Scientist: Any binder for this site on a Streptomyces aldo/keto reductase must compete with water, covering greasy side chains without leaving buried polar groups unpaired. Our structures and outcomes are all computed, with each change judged from a predicted interface rather than measured.

The target is: MSNLIRSVLHPYPEDLVLAAKVGPVRHPDGSWGAPAGPRELVAGVHRTLRELGRDHLDLVYLRLHEDDDDTVAERFGALAALREEGLIRHLGLSNTTTGRLARAQRIAPVAAVQNMYGLLHRQNPDVLDACTGQDIAFVPFFSLETLGRPEPSELLARIAARHGATAAQVRLAWTMARSPVVLPIPGTSSVAHVEENTAAADLLLTPEDLAALDALPT

The starting minibinder, our first template, is: MRERRAVISRSDGLTITISEVVSSSGRSALALSVNDGDISVAIYNRPNAAERMERLVERFIAAVEAER

Structure prediction before any mutation:
């Protein structure tokens, strides 16, 4: 995987931000393995750098799978040591809570958080509030299962139609409107060949649209 | 904001998503994600993001096909 990225992007432009996410392994059946310990995390970062052919990563997220408050400090500490060595410029957390964020912050600065969050799944909204108050980048992601849910609200469909947009575009616009710290990520998959979904309209939800969407049950 | 998106998929589950995002202020970003965001790449504030996106899509298609 990292070799494919290297084959296309090397030599890396200076304006490129390169991030990796490390932590529990995902097995081929979709299950999660045990949390990677400090040694495994360090080895993973070195392997990634070797495969990319680069001397540093701009951002590394520690992926958290379950509440494991007992080991978060030692795992994040291992990544923080790599940051002190200059192998990682910035640290982040994935799937965090405010408690885990605070624990990590006692060890080293957190530049970014990547959590599941959106119009239809507003989990851990206090994390978004904390990021907003601290100017920490917030990167929402959505699973394909949540994006493909068969029951879009009639309200969402009406707003989308009024703007000449898709329901997915309205959901993204709503999420972007939550805070200036929200950064989009590419998050949808589709059929085997390249598809372009060119949205020429600059989608700006009205205050009335936002209020109505805010009121949707979650 | 405006978004253009290309998704490149392989039968073994490899997925590459490439996006150009242009804000209402006209600032642009080119973002790439590979399988569940394990590796992600972003290029910000580039005036030629659309041309870069097209070239990257072509190069990634060629790289994926060469691995078959």
């Amino acid at each position: 995987m990292s070799n494919l990225i290297r084959s296309v992007l090397h030599p890396y432009p200076e304006d490129l931000v390169l991030a990796a996410k490390v932590g529990p392994v995902r097995h081929p059946d979709g299950s999660w393995g045990a949390p990677a310990g400090p040694r495994e995390l360090v080895a993973g970062v070195h392997r990634t750098l070797r495969e990319l052919g680069r001397d540093h990563l701009d951002l590394v997220y520690l992926r958290l799978h379950e509440d494991d408050d007992d080991t978060v400090a030692e795992r994040f500490g291992a990544l923080a040591a790599l940051r002190e060595e200059g192998l990682i410029r910035h640290l982040g957390l994935s799937n965090t809570t405010t408690g885990r964020l605070a624990r990590a912050q006692r060890i080293a600065p957190v530049a970014a958080v990547q959590n599941m969050y959106g119009l239809l799944h507003r989990q851990n909204p206090d994390v978004l509030d904390a990021c907003t108050g601290q100017d920490i980048a917030f990167v929402p992601f959505f699973s394909l299962e949540t994006l493909g849910r068969p029951e879009p609200s009639e309200l969402l469909a009406r707003i989308a139609a009024r703007h000449g947009a898709t329901a997915a575009q309205v959901r993204l616009a709503w999420t972007m409107a939550r805070s200036p710290v929200v950064l989009p990520i590419p998050g949808t998959s589709s059929v085997a060949h390249v598809e372009e979904n060119t949205a020429a309209a600059d989608l700006l939800l009205t205050p009335e649209d936002l209020a109505a969407l805010d009121a949707l049950p979650t | 904001m405006r978004e253009r998106r290309a998704v490149i998929s392989r039968s073994d589950g490899l997925t590459i998503t490439i996006s150009e995002v242009v804000s209402s202020s006209g600032r642009s970003a080119l973002a790439l994600s590979v399988n569940d965001g394990d590796i992600s790449v972003a290029i910000y504030n580039r005036p030629n993001a659309a041309e870069r996106m097209e070239r990257l899509v072509e190069r990634f298609i060629a790289a994926v096909e060469a691995e078959r």

Take S24I, in a binder loop. The start has no reliable pose, so Ser24 has no known partners. Is predicted binding enhanced?

Colleague: No, essentially unaltered. Ile24 finds no lasting contact, and the template stays.

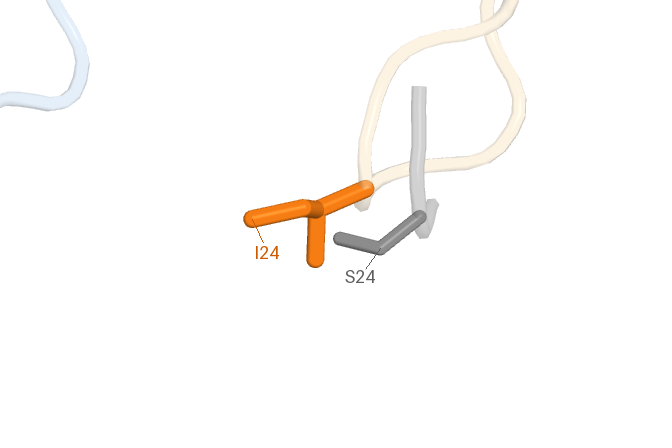
S24I, with the old binder overlaid on the new pose and no target residue near enough to draw; close-ups show old side chains gray, new ones orange and target residues blue. The close-ups each come from a single predicted structure, whose polar contacts are dashed; the discussion ignores those that don't recur across predictions.

Scientist: Ala31, on the binder's third strand, also has no assignable contacts. Is the binder predicted to bind better with A31I?

Colleague: Yes, better. Ile31 rests on target Pro184 and Pro186, whose nonpolar rings probably give the larger side chain a foothold. This becomes the template.

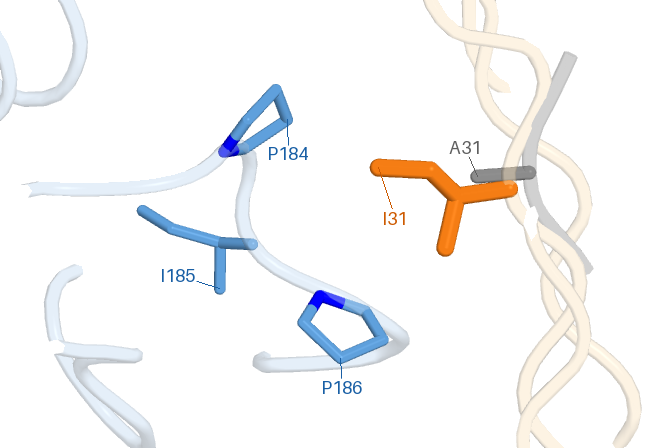
A31I beside target Pro184, Ile185 and Pro186.

Scientist: On the first strand, binder Glu3 touches target Leu172 and makes a backbone hydrogen bond to Gln169, while binder Arg5 bonds to target Ser189. How does E3D/R5K rank in the predictions?

Colleague: Below the template, with no dependable pose. Both charges survive, so lost reach or bonding geometry may matter, at either position.

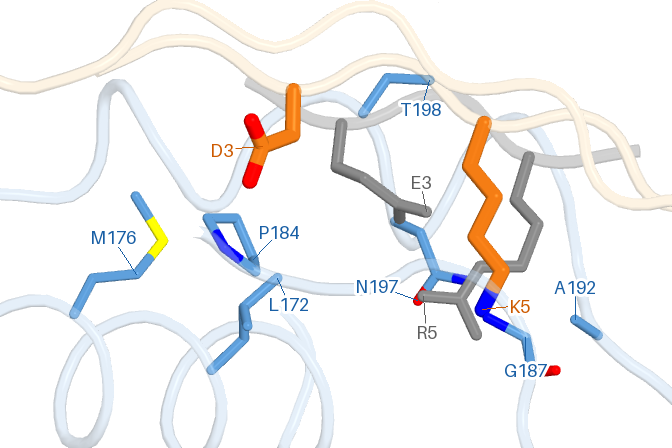
E3D/R5K with target residues including Leu172, Gly187 and Ala192.

Scientist: Binder Ser40, on the fourth strand, pairs backbone to backbone with target Ala19. Does S40F enhance predicted binding?

Colleague: No, it diminishes it, and the pose becomes uncertain. A bulky ring may keep the strands from meeting.

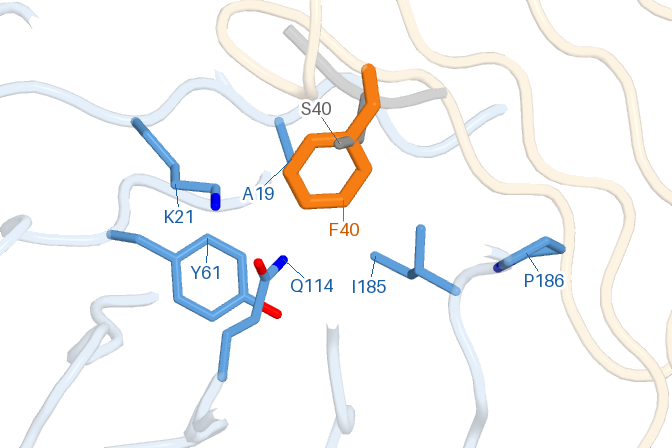
S40F near target Ala19, Lys21 and Ile185.

Scientist: Consider E3I/V41A/A42I/M53F. Binder Glu3 still meets target Gln169 and Leu172, Val41 touches target Leu9, Leu16 and Leu18, and Ala42 pairs with target Val17. Met53, in the binder's helix, has no stable contact. Is modelled binding better?

Colleague: Yes, better, and all four changes enter the template. Ile3 keeps Leu172, Ala41 only grazes the leucines, Ile42 keeps the pairing, and Phe53 stays off the target. Removing charge beside Leu172 could help, but no single change can take credit.

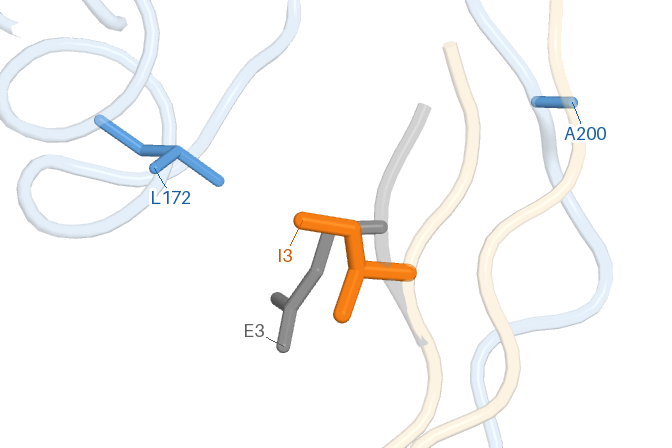
E3I beside target Leu172 and Ala200.

Scientist: Binder Asp36 touches target Thr188 and makes a backbone bond to Lys21, Ser40 pairs with target Ala19, and Tyr44 covers target Asp15 and Val17. Where does D36G/S40T/Y44H rank?

Colleague: Level with the template in prediction, so it isn't adopted. The Thr188 and Val17 side-chain contacts go, but both backbone bonds persist, which may explain the tolerance.

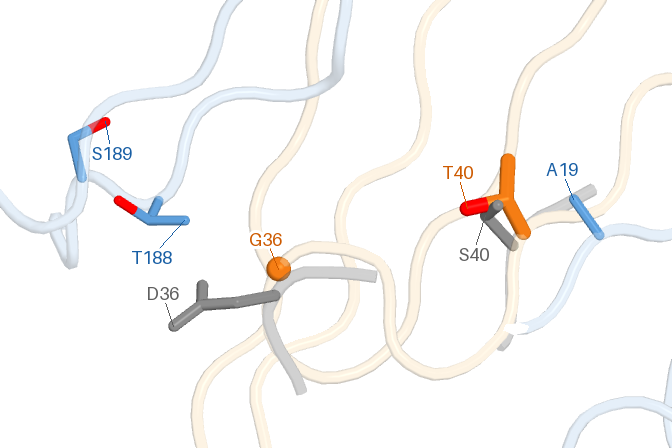
D36G/S40T near target Ala19, Thr188 and Ser189.

Scientist: Binder loop residue Ser28 has no settled partner, and Asn35 just brushes target Met1. Does S28Q/N35E enhance computed binding?

Colleague: No, it diminishes it. Glu35 now lies against target Met1 and Gln28 remains free. These contacts don't explain the drop.

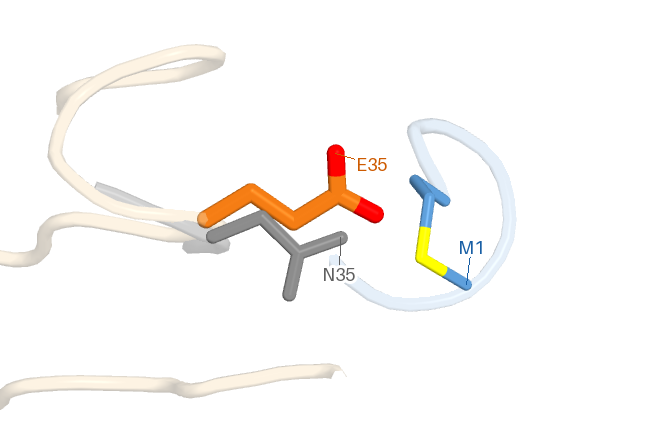
N35E beside target Met1.

Scientist: Binder Leu14 touches target Met1, Ile39 sits on target Ile5 and Ala20, and Ile42 pairs with target Val17. Is L14A/I39M/I42T expected to bind better?

Colleague: No, worse. Met39 and Thr42 keep those partners, but Ala14 hardly reaches the target's Met1. Despite new contacts elsewhere, losing three branched hydrophobic side chains may loosen the fit.

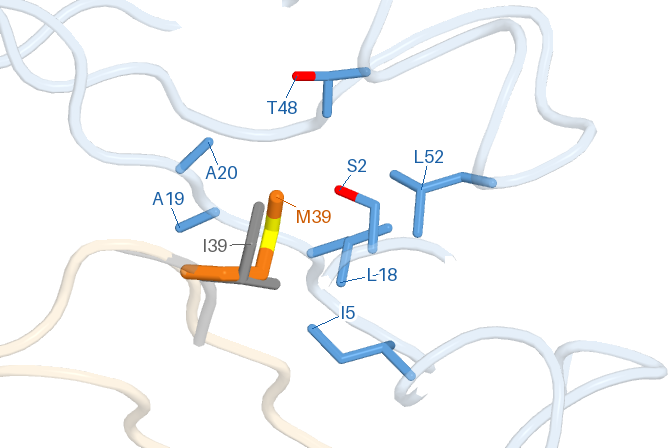
I39M among target Ile5, Leu18, Ala20 and Leu52.

Scientist: Binder Ser28 is free, Ile43 touches target Leu16, and loop residue Arg46 meets target Pro13 and forms a salt bridge with Asp15. How is S28Q/I43W/R46P predicted to rank?

Colleague: Above the template, which it replaces. Trp43 spans target Leu9, Pro13, Asp15 and Leu16, Pro46 gives up the salt bridge, and Gln28 stays free. The broad indole is a plausible contributor, though it isn't tested alone.

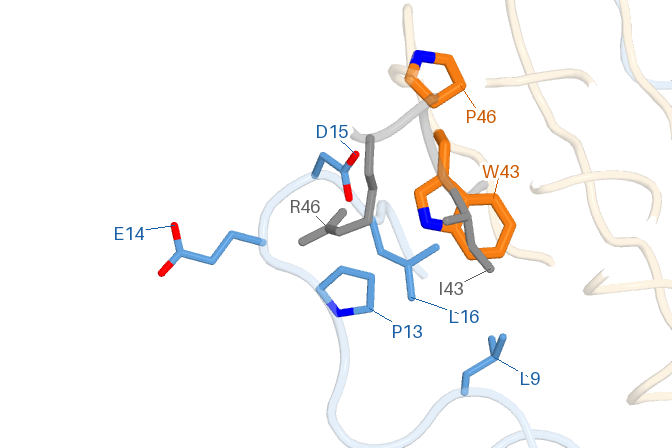
I43W/R46P near target Leu9, Pro13, Asp15 and Leu16.

Scientist: The binder's Met1 lies on target Ala173 and Met176 and pairs with Leu203. Binder Asp36 bonds to target Lys21 and Thr188, while Glu54 has no partner. Does M1R/D36T/E54M enhance predicted binding?

Colleague: No, it diminishes it. Arg1 loses Ala173 and pairs with target Asp202 instead, Thr36 loses Thr188, and Met54 contacts nothing consistently. Charge may suit that nonpolar helix face poorly.

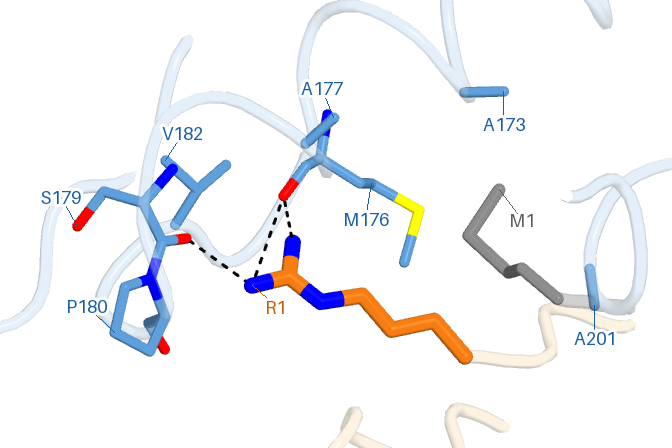
M1R near target Ala173, Met176 and Ala177.

Scientist: S23P/D36Q alters a binder loop serine without contacts, and that same aspartate. Is modelled binding better?

Colleague: No, about the same, so the template stands. Pro23 is free, and Gln36 keeps only the backbone bond to target Lys21. The Thr188 bonds seem dispensable.

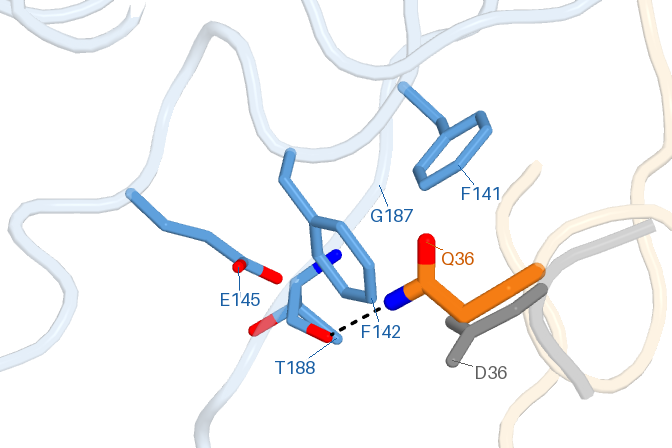
D36Q near target Phe142, Gly187 and Thr188.

Scientist: In the binder's helix, Arg52 forms a salt bridge with target Asp15, Val64 grazes target Leu4, and Glu67 rests on it. How does R52K/V64I/E67D rank?

Colleague: It is predicted level with the template and isn't kept. Lys52 and Asp67 lose their contacts, and Ile64 still only grazes Leu4. Those contacts may be minor, or offset by packing gained elsewhere.

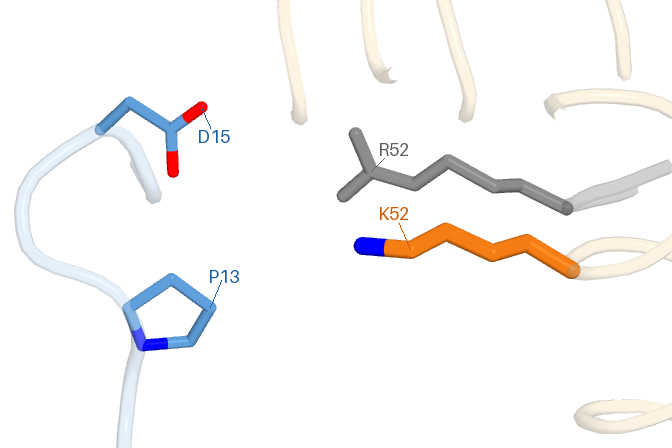
R52K near target Pro13 and Asp15.

Scientist: Binder Ile42 pairs with target Val17 and now touches Ile185, Trp43 covers the target's Leu9 to Leu16 patch, and Phe60 meets target Ile5, Val8 and Leu9. Does I42G/W43F/F60L enhance computed binding?

Colleague: No, it diminishes it. Gly42 keeps the pairing but loses Ile185, Phe43 loses Leu9, and Leu60 retains only Val8. The smaller side chains probably leave hydrophobic surface uncovered.

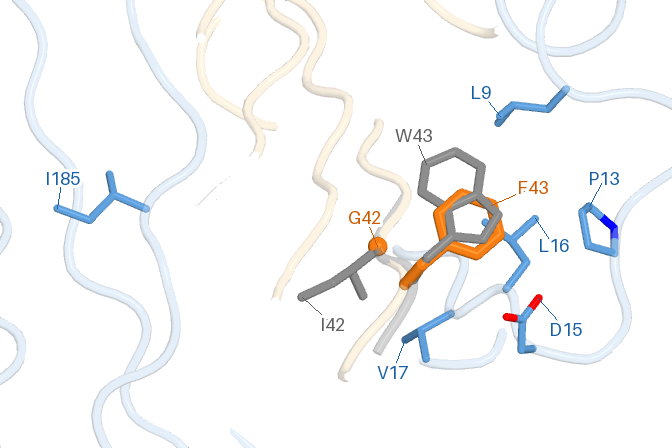
I42G/W43F near target Leu9, Leu16, Val17 and Ile185.

Scientist: Binder Phe53 has no persistent target contact. Is binding expected to be better with F53N?

Colleague: No, worse. Asn53 has none either, yet binder Ile42 loses target Ile185. The ring may support the binder's own fold and so position its strands.

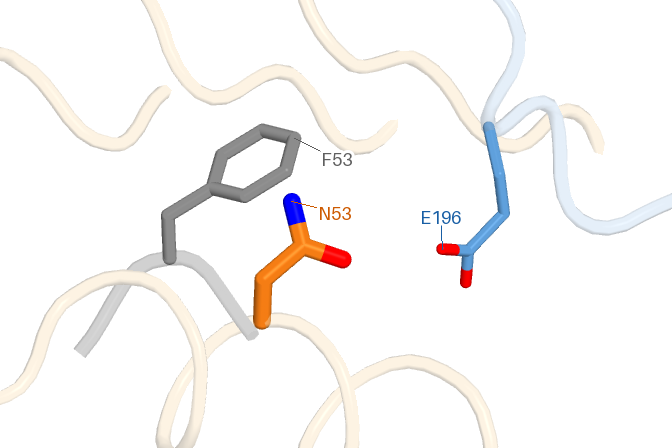
F53N with target Glu196.

Scientist: Take V7T/T17L/A41L/I42V. Binder Val7 skims target His193 through Glu195, Thr17 is free, Ala41 touches target Leu16, and Ile42 meets target Val17 and Ile185. What is its predicted rank?

Colleague: Below the template. Thr7 pairs with target Glu195, Leu17 reaches target Pro186, and Leu41 touches target Ile5, Leu9, Leu16 and Leu18, but Val42 loses Ile185. That loss, or crowding at 41, could outweigh the added contacts.

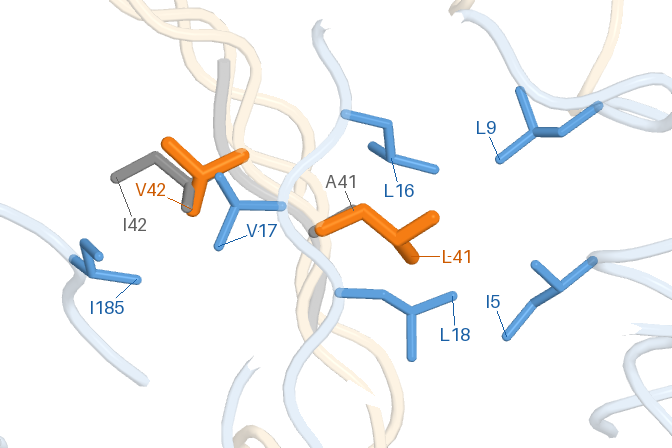
A41L/I42V among target Ile5, Leu9, Leu16, Leu18 and Ile185.

Scientist: Binder loop residue Ala29 has no regular partner, and Asn35 lightly touches target Met1. Does A29P/N35E enhance predicted binding?

Colleague: Yes, greatly, and both changes are kept. Pro29 settles on target Leu183, Glu35 skims target Pro186 through Thr188, and binder Arg10 and Ile16 engage target Ser2 and Leu4, respectively. Proline may stiffen the loop in a useful shape. N35E also appears in a candidate that fares worse, which hints at Pro29 without isolating it.

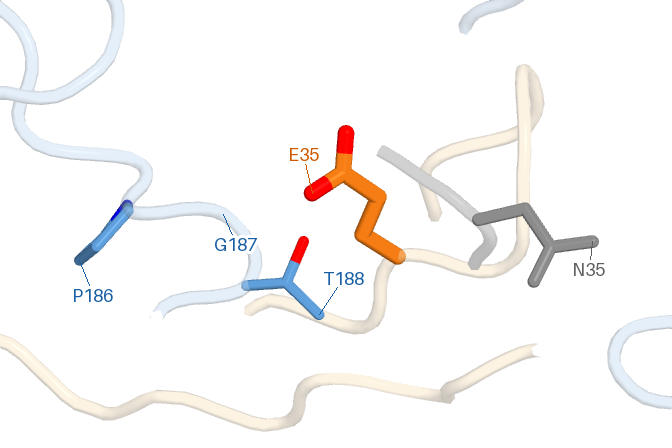
N35E near target Pro186, Gly187 and Thr188, with the old binder overlaid on the new pose.

Scientist: Which design is best overall?

Colleague: That one, with a confident modelled interface and predicted binding far better than the start's: MRIRRAVISRSDGLTITISEVVSSSGRQPLILSVEDGDISAIWYNPPNAAERFERLVERFIAAVEAER

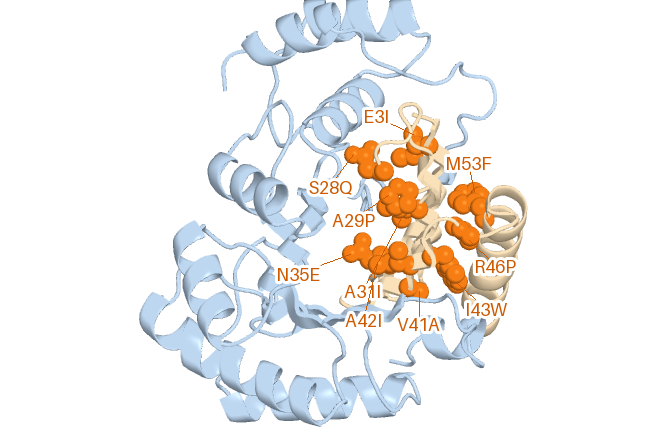
The final complex, target pale blue and binder pale orange, with side chains that differ from the start as orange spheres.

Scientist: So what does this target want?

Colleague: The predictions favor a paired strand flanked by hydrophobic packing. Binder positions 38, 40 and 42 bond through their backbones to target Lys21, Ala19 and Val17. Keep 40 small, and use isoleucine at 42 to reach target Ile185. Ile31, the clearest single gain, joins Pro29 against the target's Leu183 to Ile185 stretch. The large rings of binder Trp43 and Phe60 cover target Leu9 and nearby nonpolar residues, with alanine sufficient at 41. Binder Met1 and Ile3 offer nonpolar contact to the target helix bearing Gln169, and Arg5 bonds to target Ser189.

Avoid bulk at binder position 40 and asparagine in place of Phe53. Less certainly, since these changes come in groups, avoid shortening 3 and 5, adding charge at 1, or shrinking 42, 43 and 60. The salt bridges to target Asp15 and the bonds to target Thr188 appear expendable in these models.